Interviewer: The target is the NIF system FeS cluster assembly NifU N-terminal domain-containing protein from Trichococcus.

Target sequence: MEKKDLELILANFGPKKEFIGDGYFRIRDKGNEHYEIAYLVSACCGTTNYFPQIAVHVEGDKVVPDSVLDLVSNPAKMLSYSPETSAVMEQELDKLCEKFLAVKNLKAGSTGTPD

Starting minibinder: SLPFSMPMLFGLLNNPDKGQEFLKKYSRDEIISMMKKEGYEEDEAKQIYDKFVEVVERLLAQQQ

In silico complex, binder last:
Amino acid sequence: MEKKDLELILANFGPKKEFIGDGYFRIRDKGNEHYEIAYLVSACCGTTNYFPQIAVHVEGDKVVPDSVLDLVSNPAKMLSYSPETSAVMEQELDKLCEKFLAVKNLKAGSTGTPD
Amino acid sequence: SLPFSMPMLFGLLNNPDKGQEFLKKYSRDEIISMMKKEGYEEDEAKQIYDKFVEVVERLLAQQQ
């Protein structure tokens, strides 16, 4: 995931979850170039579950996943970034990024295209 | 002594003895409070905590 995609997400989504289609979309700025990107789905009894929430930080022009929380899949995922988990976590982050951009018809990986 | 975060919490699962030490050092209410300071609602924090404990206990049982 590139920093330019994160900037598009920050410009079009906010810290208060937004219902679009089948679920909720949220991004929180944690400070110090750290963010939490979340897709949430309705669960039993009016609750929501992470599917997933990914904590990230920015390194140069890249976005690096720090943790993956998925409480909907079976088995659930509680991952931290390591050499063993990096490929899976980066794949999960890329999928989540594509989901955010697609739901508002934004372009992934493109240079600075305005809405 | 470590700053609390989800990456830190989930990192404890790489060595379940460290997860167990964390759960001995801090009570359930203290860990839920740490999550609430990070912006989680109480029901979300309880859900994450309960799953984390379940995973730690499962991994410890597998070490036997």

Designer: Every structure and change in binding discussed here is computed, not measured.

Interviewer: The first trial changes the binder's tyrosine 40 to isoleucine. How does it stack up against the starting design, our baseline?

Designer: Far behind in predicted binding. Tyr40 sits in a loop, hydrogen bonding to the target's Glu36 and Gln53 and resting against its Tyr50. Isoleucine has neither the ring nor the hydroxyl, and its branching near the backbone may suit the loop poorly. That is an inference, since the variant cannot be placed reliably on the target.

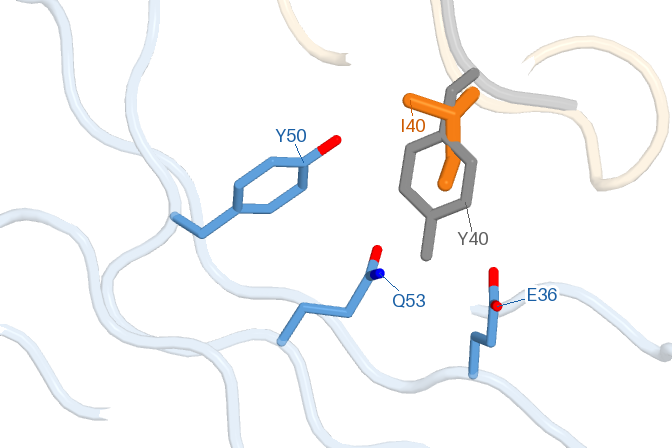
Tyrosine 40 to isoleucine, overlaid on the earlier pose, with the old side chain gray, the new one orange, and target residues Glu36, Tyr50 and Gln53 blue. Here and below, any dashes link polar atoms that lie close in one sampled model; the text goes by what most predictions agree on, which may be fewer bonds.

Interviewer: Does combining phenylalanine 10 to tyrosine, leucine 13 to glycine and asparagine 14 to aspartate favor binding or disfavor it?

Designer: It is predicted to disfavor it. In the baseline's first helix, Phe10 lies against the target's Ser67, Leu69, Met78 and Leu79, Leu13 also meets that methionine, and Asn14 grazes target Ser80. The variant has no dependable pose. A hydroxyl on a greasy patch or a helix-loosening glycine could be responsible, but neither is isolated.

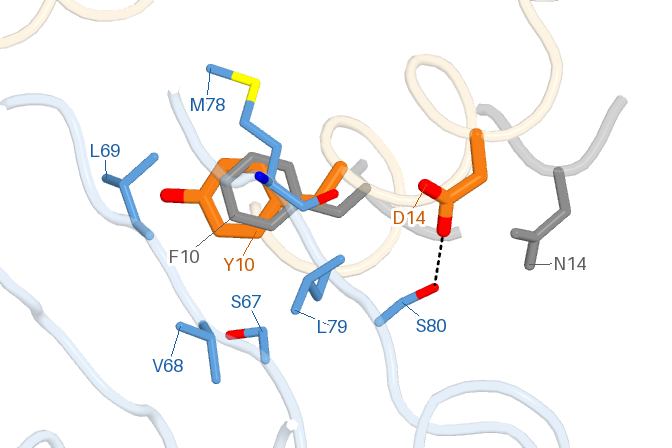
Phenylalanine 10 to tyrosine and asparagine 14 to aspartate, with target Ser67, Leu69, Met78, Leu79 and Ser80.

Interviewer: Following tyrosine 40 to aspartate, how does the binder compare?

Designer: It is expected to bind comparably, and the baseline stays. Aspartate gives up the tyrosine's contacts and puts a negative charge near the target's Glu36, so the contacts don't explain this tolerance. Aspartate often fits well in turns, so loop shape may matter more here than the ring.

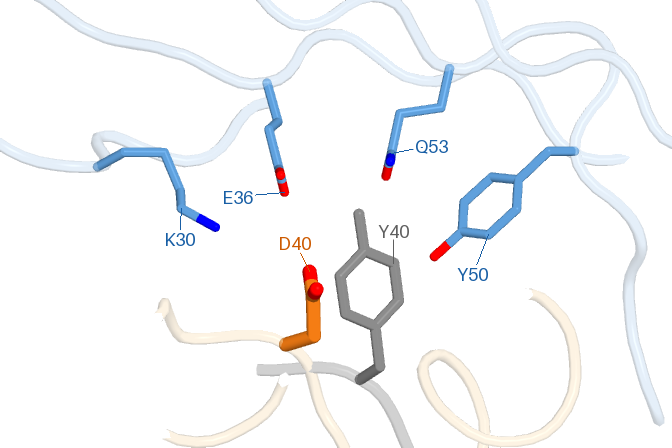
Tyrosine 40 to aspartate, with target Lys30, Glu36, Tyr50 and Gln53.

Interviewer: Does phenylalanine 52 to threonine make binding tighter or looser?

Designer: Looser, by prediction, with no trustworthy pose. Phe52, in the binder's fourth helix, only brushes the target's Met78. Threonine is smaller, more polar and less suited to a helix, so it may weaken the binder's own packing as well.

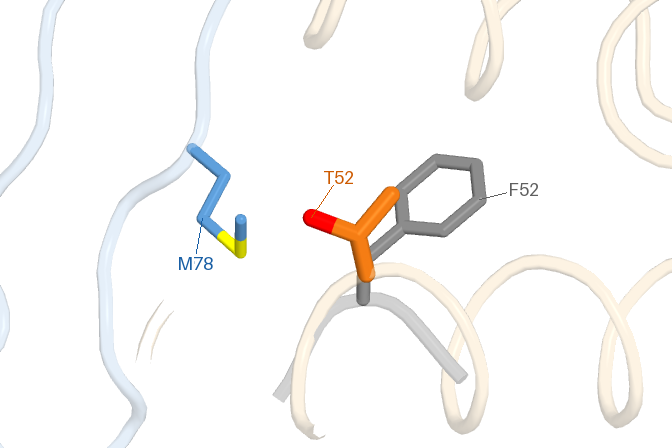
Phenylalanine 52 to threonine, with target Met78.

Interviewer: Where does glutamate 38 to leucine stand against the baseline?

Designer: Roughly level in predicted binding, so it is not adopted. This third-helix position loses its salt bridge to the target's Lys30 but keeps a backbone hydrogen bond to it. The charge pair appears to add little.

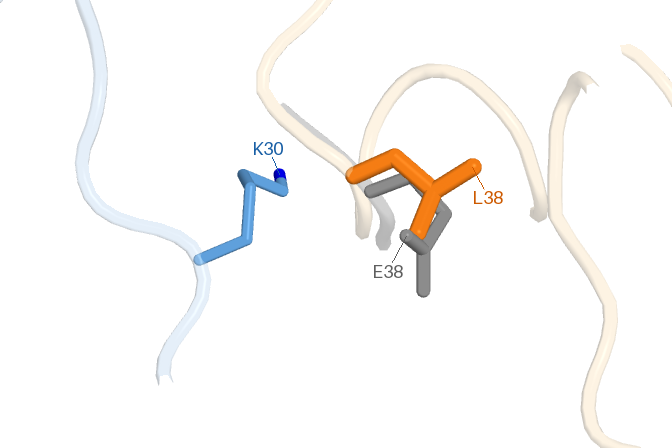
Glutamate 38 to leucine, with target Lys30.

Interviewer: Comment on whether proline 7 to lysine favors binding.

Designer: It favors modelled binding and becomes the baseline. Pro7, in the first helix, sits against the target's Ala55, Asp66 and Ser67. Lysine still touches Asp66, adds a salt bridge to it, and makes a backbone hydrogen bond with target Ser80. Pairing with that acid plausibly explains the gain, which comes even though the binder's Glu38 loses its salt bridge to target Lys30.

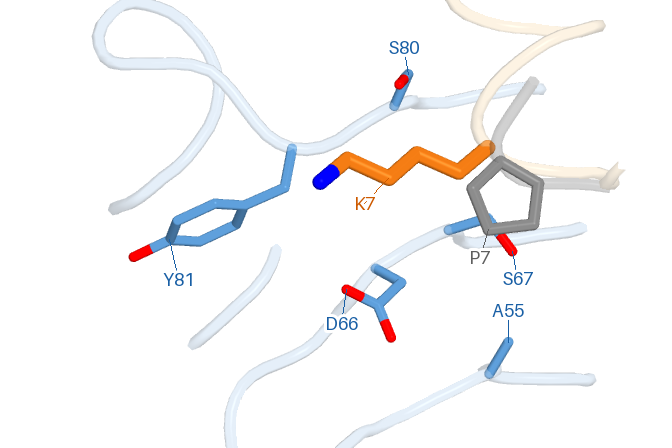
Proline 7 to lysine, with target Ala55, Asp66, Ser67 and Ser80.

Interviewer: After phenylalanine 10 to leucine and lysine 51 to isoleucine, how does binding compare?

Designer: It is predicted to be worse. Leu10 no longer reaches the target's Leu69, and Ile51, in the fourth helix, keeps target Leu71 and Met78 but loses Ala76. The binder shifts and its Lys7 contacts disappear. New salt bridges from its Glu44 to target Arg26 and Arg28, and a hydrogen bond from its Gln47 to the backbone of target Thr48, apparently fail to compensate.

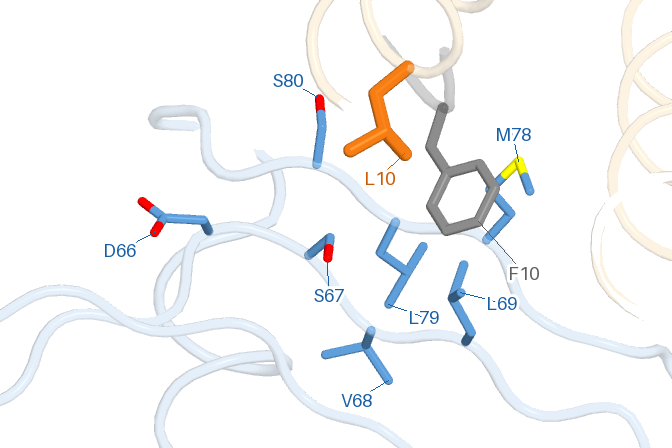
Phenylalanine 10 to leucine, with target Ser67, Leu69, Met78, Leu79 and Ser80.

Interviewer: Is binding tighter or looser with methionine 6 to glutamine, lysine 7 to histidine and glycine 11 to histidine?

Designer: Far looser in the prediction, and the placement is uncertain. All lie in the first helix, where Met6 skims the target's Ser67 and Gly11 its Ser80. Histidine, being mostly neutral, would poorly replace the lysine beside target Asp66, and bulk at position 11 might crowd the interface.

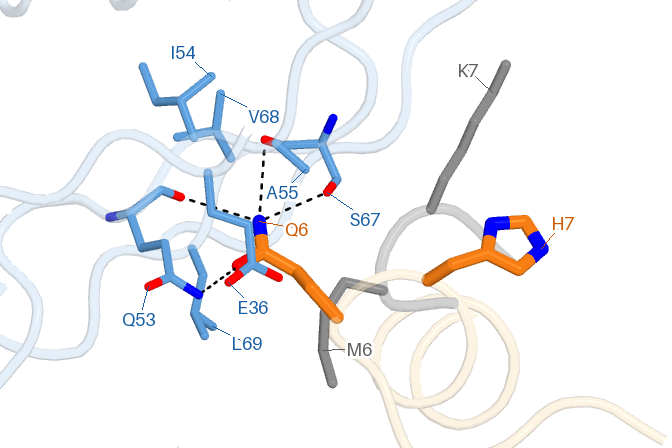
Methionine 6 to glutamine and lysine 7 to histidine, with target Glu36, Gln53, Ala55, Ser67 and Leu69.

Interviewer: How does a trial of phenylalanine 10 to methionine, glycine 39 to leucine and isoleucine 48 to glutamate stack up?

Designer: Far behind on computed binding, without a reliable pose. The binder's Gly39 makes a backbone hydrogen bond to target Arg28 from a loop that leucine might strain. Its Ile48, in the fourth helix, nestles against target Tyr50 and Leu69, where burying a charge should be costly. The Phe10 ring goes too, so the blame cannot be divided.

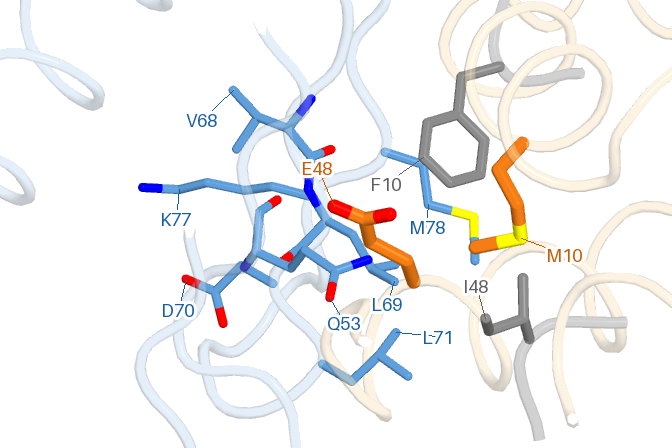
Phenylalanine 10 to methionine and isoleucine 48 to glutamate, overlaid on the earlier pose, with target Gln53, Leu69, Leu71 and Met78.

Interviewer: Do glycine 19 to alanine and phenylalanine 52 to tyrosine favor or disfavor binding?

Designer: They are predicted to favor it, and both are carried forward. Position 19, in the second helix, has no lasting contact with the target, though alanine may steady that helix. Position 52 leans on the target's Met78 with either ring, so the contacts don't reveal the cause.

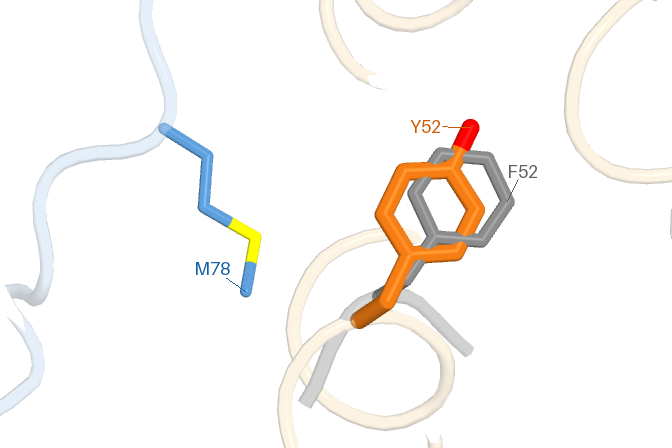
Phenylalanine 52 to tyrosine, with target Met78.

Interviewer: Following the reversal alone, tyrosine 52 to phenylalanine, how does the binder compare?

Designer: It is expected to bind worse, so Tyr52 stays. The ring still meets target Met78, while the binder's Ile48 loses touch with target Tyr50. Because Ala19 is unchanged, this suggests the hydroxyl itself helps, although it shows no hydrogen bond to the target.

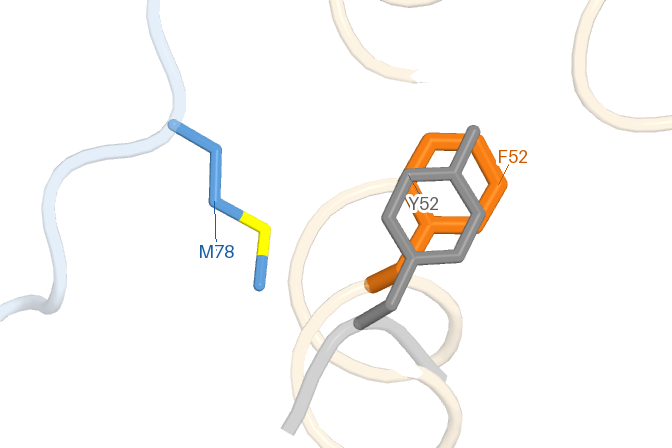
Tyrosine 52 to phenylalanine, with target Met78.

Interviewer: Does valine 55 to methionine tighten or loosen binding?

Designer: It tightens predicted binding and joins the baseline. This fourth-helix position trades a glancing contact with the target's Met78 for equally light ones with its Pro75 and Ala76. Meanwhile the binder's Glu44 settles against target Tyr50 as Ile48 leaves it. The longer, flexible side chain may adjust how the helix sits, but the evidence is thin.

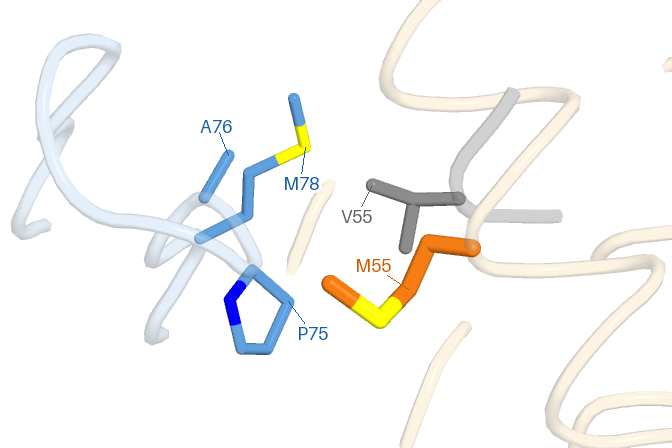
Valine 55 to methionine, with target Pro75, Ala76 and Met78.

Interviewer: Where do lysine 7 to tyrosine, leucine 9 to isoleucine and phenylalanine 10 to valine leave the design?

Designer: Far behind the baseline in modelled binding. Tyr7 lies against the target's Asp66, Ser80 and Tyr81 without the lysine's salt bridge or backbone hydrogen bond. Val10 loses target Ser67 and Leu69, and position 9 makes no consistent contact either way. The binder's Gln47 also loses its hydrogen bond to target Asn49. New contacts from binder Met6, Leu13 and Glu44 seem insufficient to make up for this.

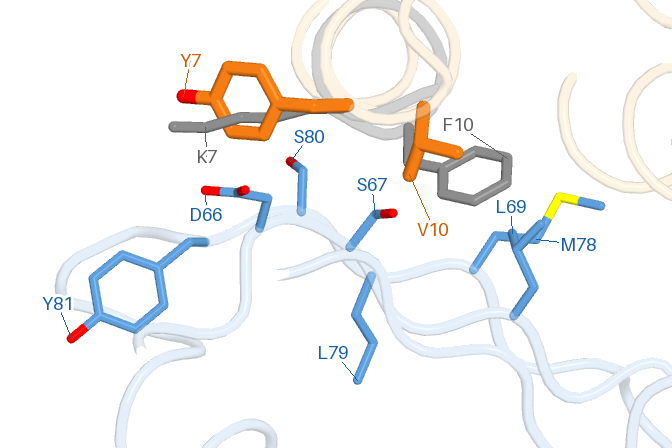
Phenylalanine 10 to valine and lysine 7 to tyrosine, with target Asp66, Leu69, Met78, Ser80 and Tyr81.

Interviewer: Comment on phenylalanine 10 to isoleucine with glutamine 47 to asparagine.

Designer: The pair is predicted to disfavor binding. Ile10 keeps the target's Leu69, Met78 and Leu79, exchanging Ser67 for Ser80. In the fourth helix, Gln47 hydrogen bonds to target Asn49 and rests on Leu71, whereas the shorter asparagine hardly reaches them. Either the lost ring or the lost reach could outweigh the contacts gained by binder Met6, Leu13 and Tyr40.

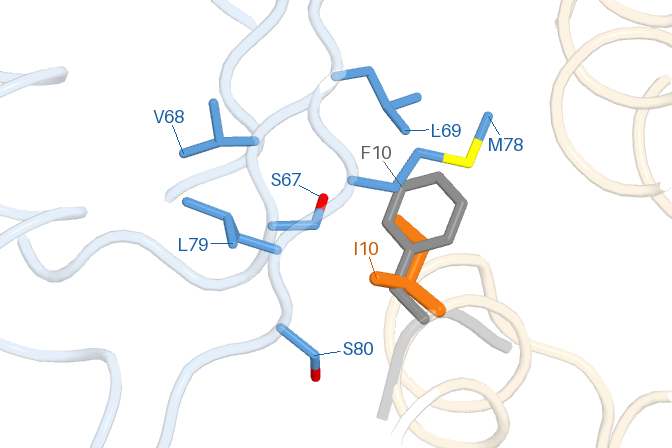
Phenylalanine 10 to isoleucine, with target Ser67, Leu69, Met78, Leu79 and Ser80.

Interviewer: After methionine 35 to isoleucine, glutamate 38 to leucine and glutamine 62 to glutamate, how does binding compare?

Designer: It is computed to be better, and all three substitutions are kept. Leu38 preserves the backbone hydrogen bond to target Lys30, while positions 35 and 62, in the third and fourth helices, make no persistent target contact. The contacts leave the gain unexplained. Leu38 alone is neutral on the starting design, so the benefit may come from the others or the combination, perhaps through the binder's fold.

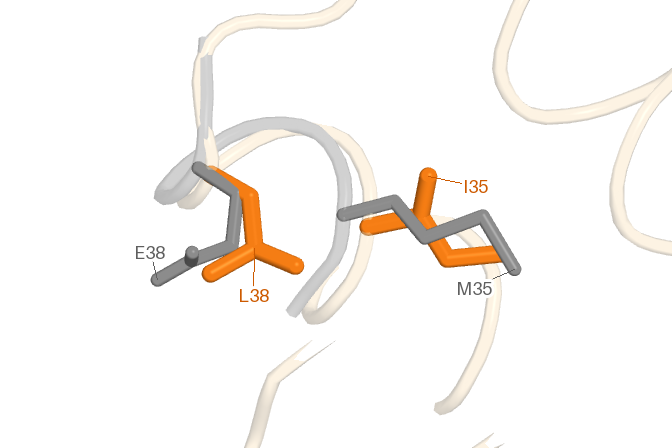
Glutamate 38 to leucine and methionine 35 to isoleucine, with no target residue near enough to draw.

Interviewer: Does the tyrosine 52 to leucine variant bind more tightly or more loosely?

Designer: Far more loosely, by prediction, and no credible pose emerges. Leucine is hydrophobic, but it lacks the flat ring that lies on the target's Met78. Together with the threonine trial, this suggests the position needs an aromatic side chain, a common partner for methionine's sulfur.

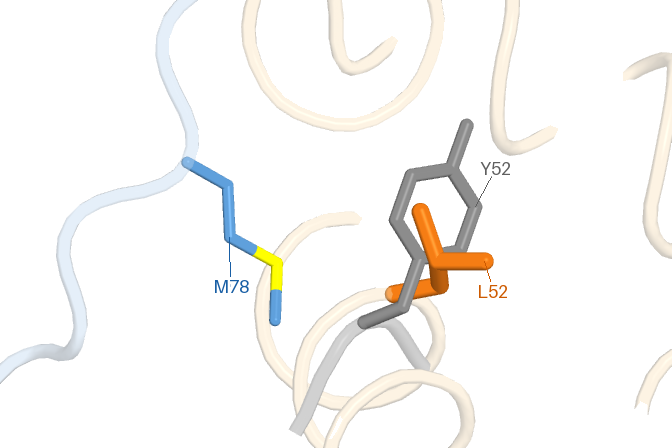
Tyrosine 52 to leucine, overlaid on the earlier pose, with target Met78.

Interviewer: How do lysine 7 to arginine, phenylalanine 10 to tryptophan and glutamate 44 to phenylalanine stack up?

Designer: Far behind in predicted binding, with the placement unresolved. Arginine keeps the charge that complements target Asp66, but tryptophan may be too large for the Phe10 site. Phenylalanine at 44, in the fourth helix, cannot reproduce glutamate's hydrogen bond to target Tyr50. Any of the substitutions could contribute.

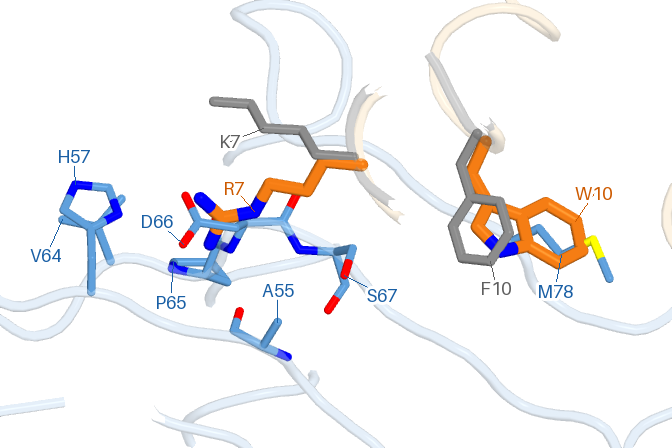
Phenylalanine 10 to tryptophan and lysine 7 to arginine, overlaid on the earlier pose, with target Ala55, Asp66, Ser67 and Met78.

Interviewer: Do methionine 6 to valine, phenylalanine 10 to serine and lysine 51 to glutamate favor or disfavor binding?

Designer: They strongly disfavor modelled binding, leaving no convincing pose. Serine would uncover the hydrophobic patch beneath the binder's Phe10, glutamate reverses the charge of a side chain lying on target Leu71, and valine, near target Ser67, suits a helix less well than methionine. Their separate effects are unknown.

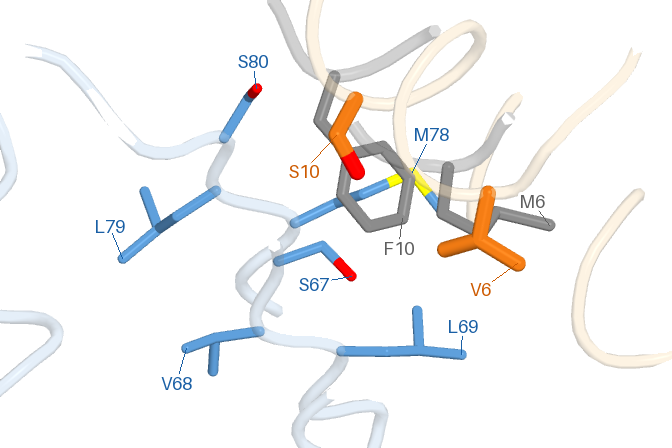
Phenylalanine 10 to serine and methionine 6 to valine, with target Ser67, Leu69, Met78 and Leu79.

Interviewer: Which design is best overall?

Designer: The baseline carrying Lys7, Ala19, Ile35, Leu38, Tyr52, Met55 and Glu62. It is predicted to bind far better than the start, with a confidently modelled interface.

Final sequence: SLPFSMKMLFGLLNNPDKAQEFLKKYSRDEIISMIKKLGYEEDEAKQIYDKYVEMVERLLAEQQ

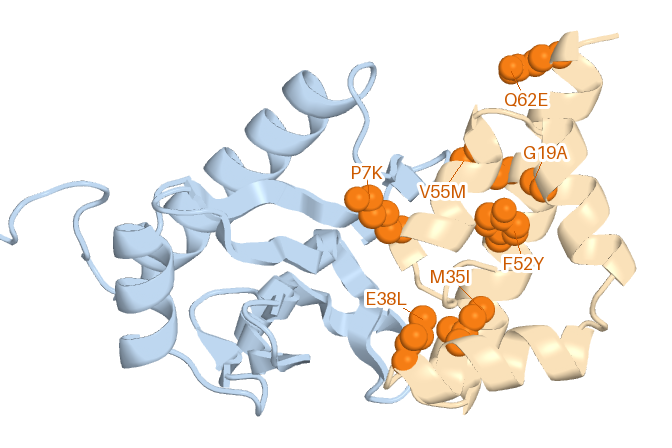
The final complex, with the target pale blue, the binder pale orange, and side chains that differ from the start as orange spheres.

Interviewer: What does this target want from a binder?

Designer: The predictions favor aromatic cover for the hydrophobic face of its strands. The binder's Phe10 spans target Ser67, Leu69, Met78 and Leu79, and its Tyr52 rests on Met78, where tyrosine does better than phenylalanine. They also favor lysine at position 7, pairing with target Asp66.

The binder's Ile48 adds hydrophobic contact with target Leu69, and its long Gln47 and Lys51 side chains lie on target Leu71. Its Tyr40 and Glu44 meet target Tyr50 and supply hydrogen bonds, while Leu38 has a backbone hydrogen bond to target Lys30. Methionine at position 55 helps from the edge.

The predictions argue against non-aromatic residues at 52 and isoleucine at 40, although aspartate is tolerated there. Every variant replacing Phe10 or Lys7, or putting glutamate at 48 or 51, also falls behind, but always alongside other substitutions, so those cautions are less certain.